Mutations in a minibinder designed against a Rhodococcus monooxygenase

The target was a monooxygenase from Rhodococcus, or possibly one domain of it, and the binder was an 80-residue miniprotein.

Target sequence: MTTLFVLDVPENTAIAAVAGQDSAVEIDRIGPYFRIRSAGEIVIDRRATGCRHAVWYSGVAGLHRSRILQWDKDAMRVDAL

Starting binder: ESELVRFLKAVERMLDSGEFESASDEKIVKKQRRIIKRLEEYDDISESVRRKAYRLLNRLAKIILERNGETFDYTVEINN

Co-folded model of the target and the binder:
């Protein structure tokens, strides 16, 4: 299960919202974090989030048994280990 | 950028000293949000400074997530 944590603050809500547009992605909360999970790959289009680059590159608090395959100006792609 | 680096080093020292281990989740989140807001104040941040900020955000999150029963087991590399 691909698992990604994003701090639930106004600066980051667009990241979680865009991730949740994929019907395969489940989002709940753990403490102050969005927990974003999928059986498959999670892909988040940066342009869709509207995040500035500083927010985009600081938005991920952590991972659980997952790796980032891509995190650049175009997209963030995360997959299970 | 040098102001941001000094701020990040101060946060790192607090983490290394164990100060956040007893801190409330709210205090830790305030610090995380502060890091994010400080990053937003700069148009162009070197990769090394972004990586340090992310590593500190990761260390702070680990404290809260472990309190809530999550296992935190992967380091993220940033690609630009």
């Amino acid at each position: 299960m691909t698992t990604l944590f994003v701090l639930d603050v106004p600066e980051n809500t667009a990241i979680a919202a865009v991730a949740g547009q994929d019907s395969a992605v489940e989002i709940d909360r753990i403490g102050p974090y969005f927990r974003i999970r999928s059986a498959g790959e999670i892909v988040i289009d940066r342009r869709a989030t509207g995040c500035r680059h500083a927010v985009w590159y600081s938005g991920v608090a952590g991972l659980h048994r997952s790796r980032i395959l891509q995190w650049d100006k175009d997209a963030m792609r995360v997959d299970a280990l | 950028e040098s102001e941001l680096v000094r701020f990040l080093k101060a946060v790192e020292r607090m983490l290394d000293s164990g100060e956040f281990e007893s801190a409330s989740d709210e205090k830790i989140v305030k610090k995380q949000r502060r890091i994010i807001k400080r990053l937003e104040e700069y148009d162009d941040i070197s990769e090394s400074v972004r990586r340090k900020a992310y590593r500190l955000l990761n260390r702070l999150a680990k404290i809260i997530l472990e309190r809530n029963g999550e296992t935190f087991d992967y380091t993220v590399e940033i690609n630009n």

The site combined nonpolar and aromatic target residues, including Phe5, Leu7, Pro32, Tyr33, Tyr57 and Trp71, with the charged Glu11, Arg35 and Arg52. The binder met it with helices 2 and 3 and the loop and strand that follow. All structures and binding effects described here were computed, not measured. Each design was made from, and compared with, the best one so far, called the baseline. Residues belong to the binder unless assigned to the target.

1. Glu40 to Phe, Asn58 to Leu and Asp73 to Pro together ranked worse. Glu40 had lain against target Val55, near the like charge of target Glu11, while the other two residues only grazed the site. The mutant could not be placed reliably on the target, so its contacts offered no explanation.

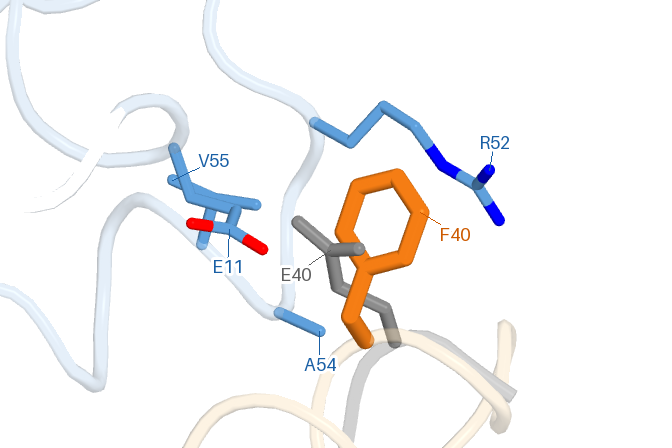
Glu40 to Phe near target Glu11, Arg52 and Val55, with the old side chain gray, the new one orange and target residues blue. Dashes in these pictures mark polar contacts in a single prediction; only those that persist from model to model count as bonds in the text.

2. With Arg50 to Leu, Tyr54 to Phe and Glu70 to Arg, the design scored below the baseline and again lacked a trustworthy binding mode. Arg50 had rested on target Tyr57, and Tyr54 on target Val60 and Trp71. Glu70 had formed a salt bridge with target Arg35, so its charge reversal may have introduced repulsion.

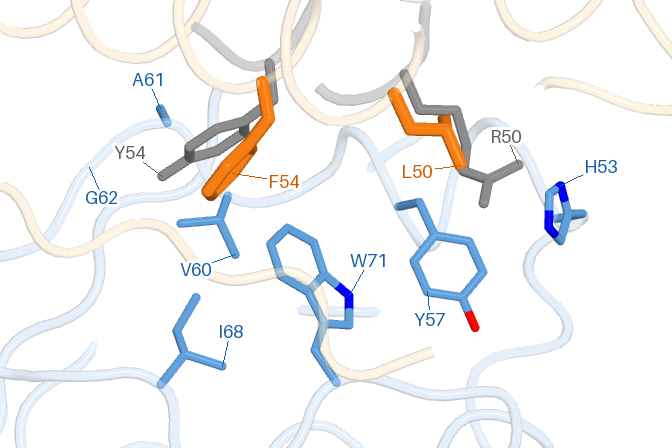
Tyr54 to Phe and Arg50 to Leu, with target Tyr57, Val60 and Trp71.

3. Glu40 to Asp, Ile78 to Leu and Asn80 to Gln greatly increased predicted affinity and formed the new baseline. Asp40 remained near target Glu11 but gained a backbone hydrogen bond with target Arg52. Leu78 kept its contact with target Trp71, and both it and Gln80 leaned on target Tyr57. Better coverage of that ring may have helped, although no mutation was tested alone.

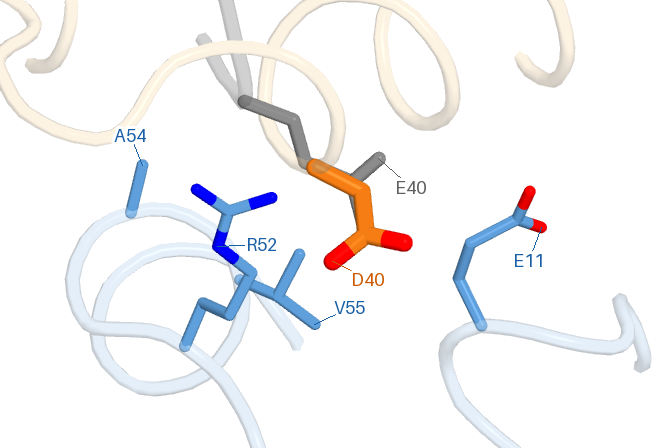
Glu40 to Asp, with target Glu11, Arg52, Ala54 and Val55.

4. Ile36 to Val, in helix 2, ranked better and was carried forward. Both side chains touched target Val9 and Glu11, so the contacts did not explain the gain. The smaller branched residue may simply have fitted more easily.

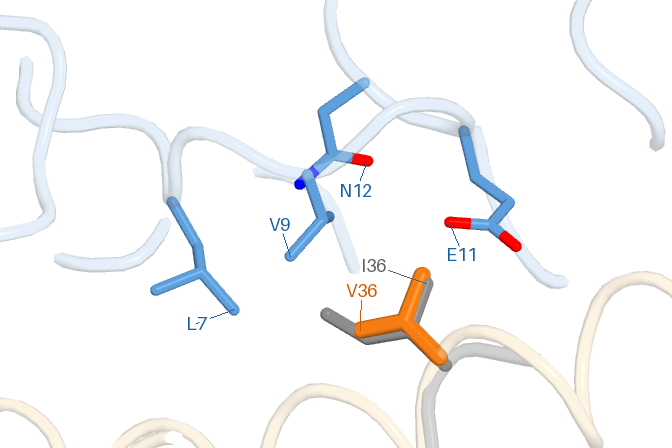
Ile36 to Val beside target Val9 and Glu11.

5. Predicted affinity decreased with Leu39 to Gln, Arg50 to Tyr and Leu78 to Gln. Gln39 and Tyr50 made new hydrogen bonds to target Ser58 and His53, respectively, but the bond from Arg50 to the backbone of target Tyr57 disappeared. Gln78 left target Tyr57 and only brushed target Trp71. The new polar contacts apparently did not repay these losses.

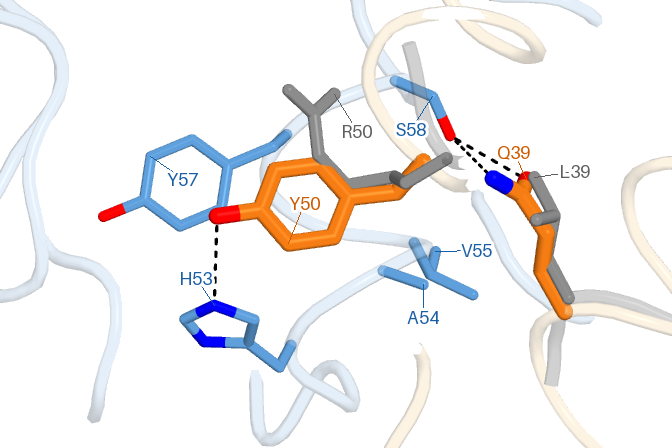
Arg50 to Tyr and Leu39 to Gln, with target His53, Ala54, Tyr57 and Ser58.

6. Tyr42 to Trp, Tyr54 to Leu and Asn58 to Gln were predicted to be tolerated, leaving the baseline in place. Position 42 stayed peripheral. Leu54 lost target Val60 but still met target Ser58 and Trp71, and Gln58 kept the hydrogen bond to the backbone of target Val60 while losing that to target Ala61.

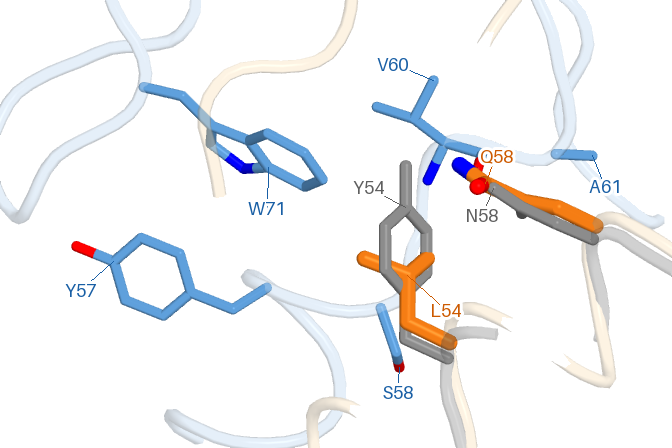
Tyr54 to Leu and Asn58 to Gln, with target Ser58, Val60, Ala61 and Trp71.

7. The design carrying Arg33 to Val, Ile64 to Trp and Asp73 to Ser ranked far worse. Val33 no longer reached target Pro10. Trp64 spread beyond target Pro32 and Tyr33 onto Ile30 and Gly31, and Ser73 exchanged a hydrogen bond to the backbone of target Arg65 for one with target Leu63. Arg50 also lost its bond to target Tyr57, suggesting a wider disturbance.

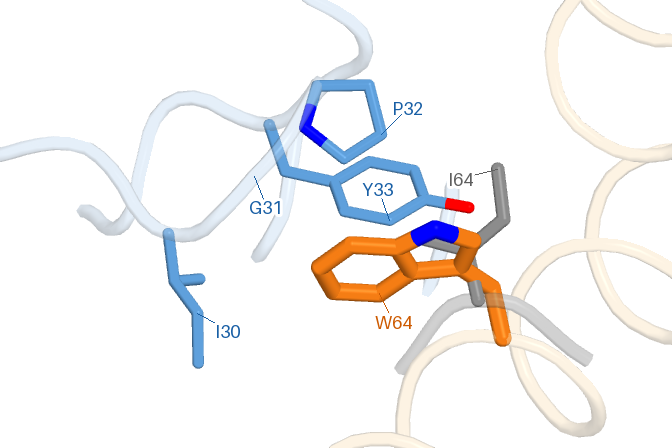
Ile64 to Trp, with target Ile30, Gly31, Pro32 and Tyr33.

8. Ile64 to Val and Asp73 to Lys sharply decreased predicted affinity. Val64 retained the contacts with target Pro32 and Tyr33, whereas Lys73 lost the hydrogen bond to target Arg65 and hardly met target His64. Asn58 lost its bonds to the target backbone too. An acid probably suited the neighborhood of that arginine better, although every design that replaced Asp73 had other mutations.

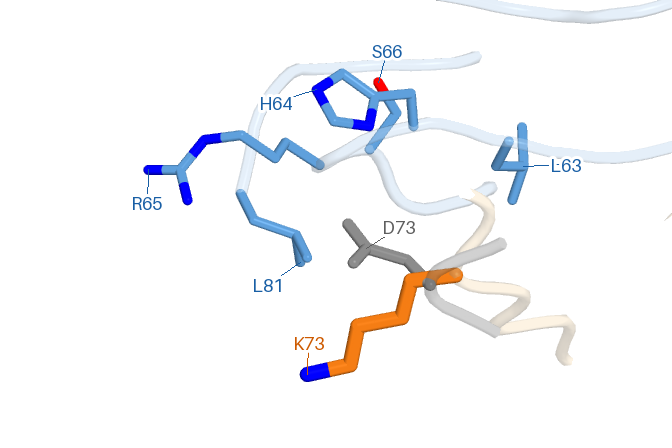
Asp73 to Lys near target His64 and Arg65.

9. Glu41 to Arg, Arg50 to Met and Leu60 to Arg scored far below the baseline. None of the new residues held a stable contact, and the binder shifted, pulling Val36 and Leu39 away from their partners. Of the original three, only Arg50 had been firmly engaged, with target Ala54 and Tyr57, making its loss a plausible contributor.

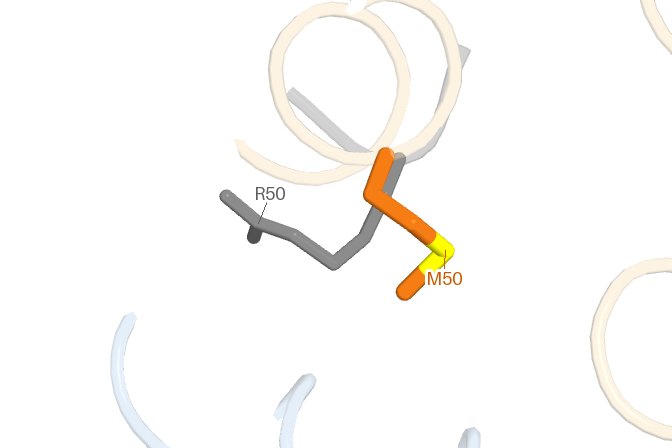
Arg50 to Met, with the old binder laid onto the new pose and no target residue close enough to draw.

10. Ala23 to Lys, Gln32 to Glu and Asn68 to Tyr were predicted to be advantageous and were kept. Position 23 stayed off the interface. Glu32 preserved the contact with target Leu7 and the hydrogen bond to target Tyr33, and now also lay against that tyrosine. Tyr68 extended from target Ile30 to Gly31. Fuller packing around this patch may account for the gain.

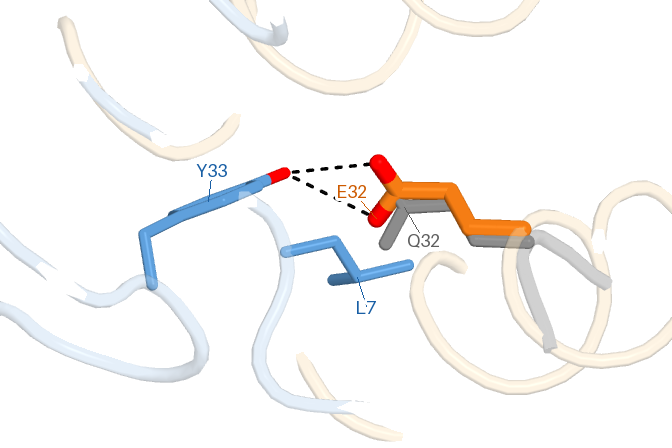
Gln32 to Glu, with target Leu7 and Tyr33.

11. Lys9 to Asp, Tyr42 to Trp and Glu70 to Ile left the ranking about the same and were not adopted. Position 9 had no lasting contact, and position 42 only skimmed target Arg52. Ile70 gave up the salt bridge to target Arg35 but still covered target Phe5 and Ile30, suggesting that the bridge was dispensable when packing remained.

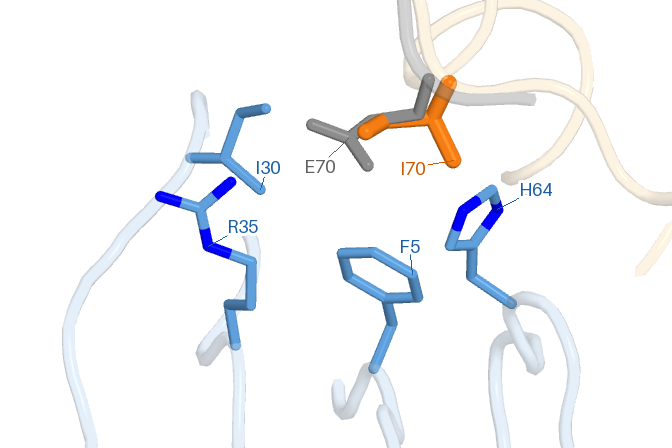
Glu70 to Ile, with target Phe5, Ile30 and Arg35.

12. Predicted affinity increased with Ala61 to Ile and Tyr74 to Pro, which entered the baseline. Ile61 offered more nonpolar surface to the same target residues, Tyr33 and Ala61, while Pro74 stayed marginal and may have stiffened the loop. The binder shifted: Arg33 gained a salt bridge with target Glu11, and Val36 moved from target Val9 and Glu11 to Ala54.

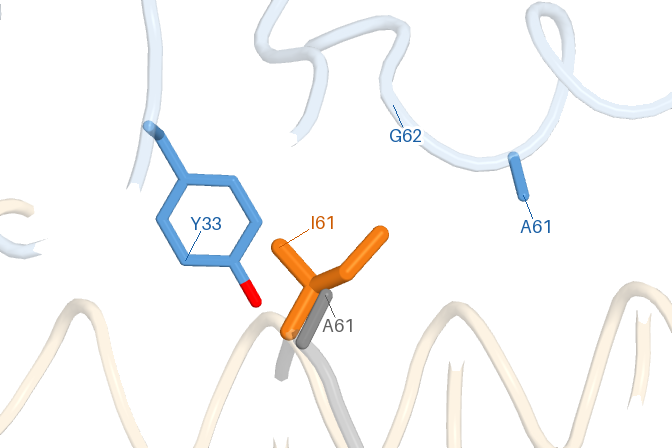
Ala61 to Ile, with target Tyr33, Ala61 and Gly62.

13. Phe72 to Lys alone was predicted to be damaging. The ring had nestled against target Phe5, Gly62, Leu63 and His64. Lysine kept the Gly62 contact and hydrogen-bonded to the backbone of target Ala61 and Leu63, but Asp73 and Thr75 lost their main-chain pairing with target Arg65 and Ser66. The ring therefore seemed to anchor the loop.

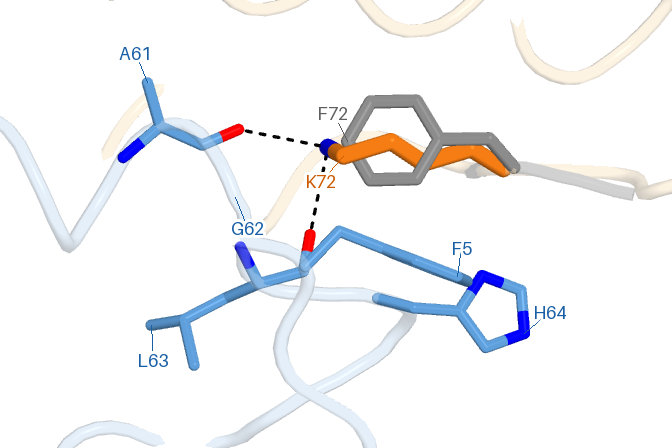
Phe72 to Lys, with target Phe5, Ala61, Gly62, Leu63 and His64.

14. Asp40 to Glu and Glu77 to Asp scored about level with the baseline and were not retained. Glu40 traded a salt bridge with target Arg52 for a hydrogen bond to the backbone of target Ala54. Asp77 preserved the strand pairing with target Ser66 and Ile68, as expected of main-chain bonds, although Asn79 lost its own.

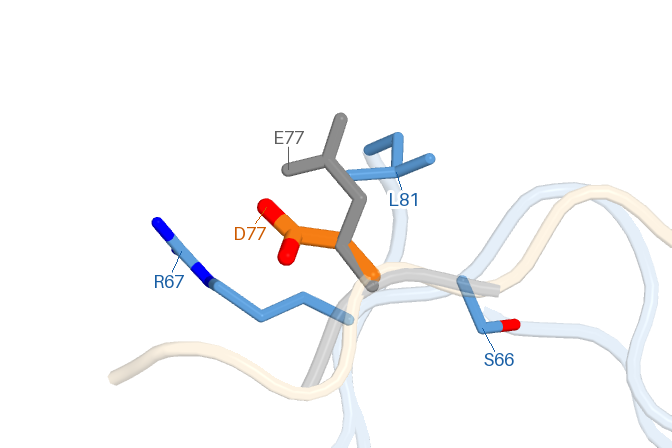
Glu77 to Asp, with target Ser66, Arg67 and Leu81.

15. Tyr54 to Leu, now on its own, made little difference to predicted affinity, and tyrosine stayed. Leucine lost target Tyr57, gained target Ala61 and kept target Ser58, Val60 and Trp71. Nonpolar bulk appeared sufficient here.

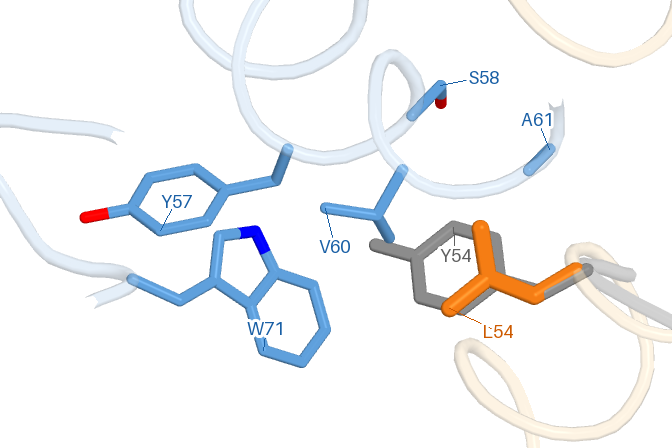
Tyr54 to Leu, with target Tyr57, Ser58, Val60, Ala61 and Trp71.

16. Ser22 to Thr, Lys37 to Asn and Glu41 to Asp ranked alongside the baseline, which was retained. None of the original residues had held a persistent contact. Asn37 added a hydrogen bond to target Arg52, perhaps offset as Val36 left target Ser58 and Tyr54 left target Tyr57.

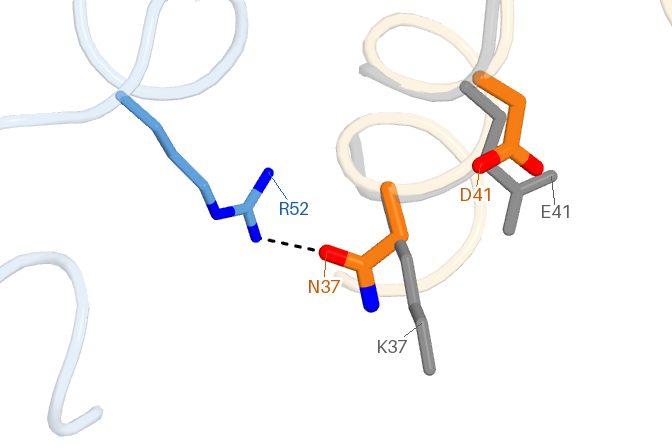
Lys37 to Asn and Glu41 to Asp near target Arg52.

17. Glu32 to Met, Arg33 to Asn and Leu78 to Val ranked worse. Met32 kept target Leu7 but lost the packing and hydrogen bond with target Tyr33, and Asn33 lost the salt bridge to target Glu11. Val78, like leucine, touched target Ile68, so the helix 2 mutations were the likelier cause.

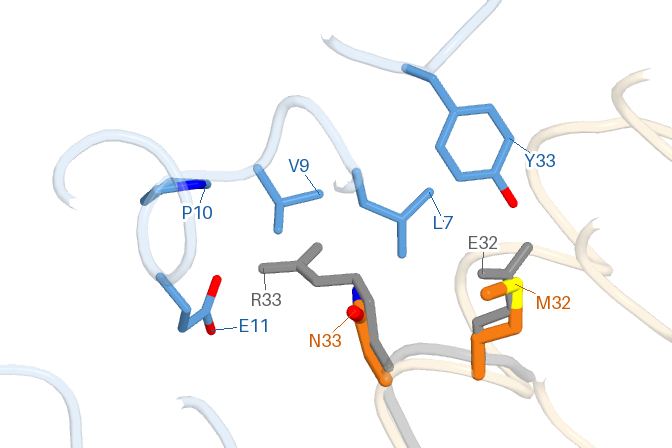
Glu32 to Met and Arg33 to Asn, with target Leu7, Val9, Glu11 and Tyr33.

Design 12 was the best overall, combining the mutations of designs 3, 4, 10 and 12. It ranked far better than the start, and its interface was predicted with confidence.

Final binder: ESELVRFLKAVERMLDSGEFESKSDEKIVKKERRIVKRLDEYDDISESVRRKAYRLLNRLIKIILERYGETFDPTVELNQ

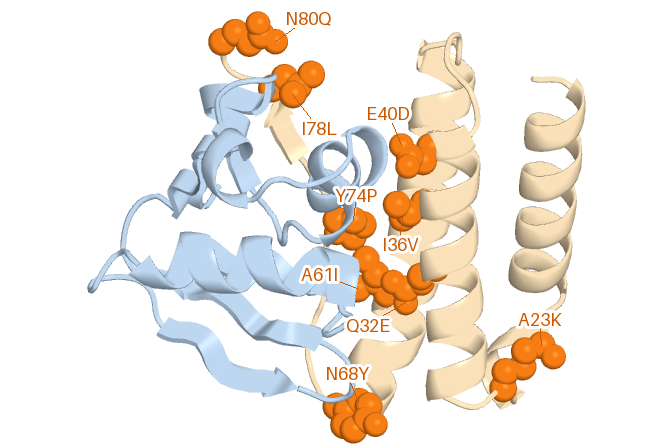
The final complex, with the target pale blue, the binder pale orange and side chains that differ from the start as orange spheres.

The predictions favored nonpolar and aromatic cover for target Phe5, Ile30, Pro32 and Tyr33, supplied by Ile61, Ile64, Leu65, Tyr68 and Phe72. Single mutations supported phenylalanine over lysine at 72, valine over isoleucine at 36, and either tyrosine or leucine at 54. Evidence from combined mutations pointed to a hydrogen-bond partner for target Tyr33 at 32, arginine at 33 facing target Glu11, an acid at 40 near target Arg52, aspartate at 73 beside target Arg65, and a nonpolar residue at 78 in the strand that paired with the target backbone.

The predictions disfavored trading nonpolar packing for polar side chains, even where new hydrogen bonds formed, and placing positive charge at 70 or 73, near target arginines. Replacing Arg50 or Ile64 also accompanied a loss each time, although neither was tested alone.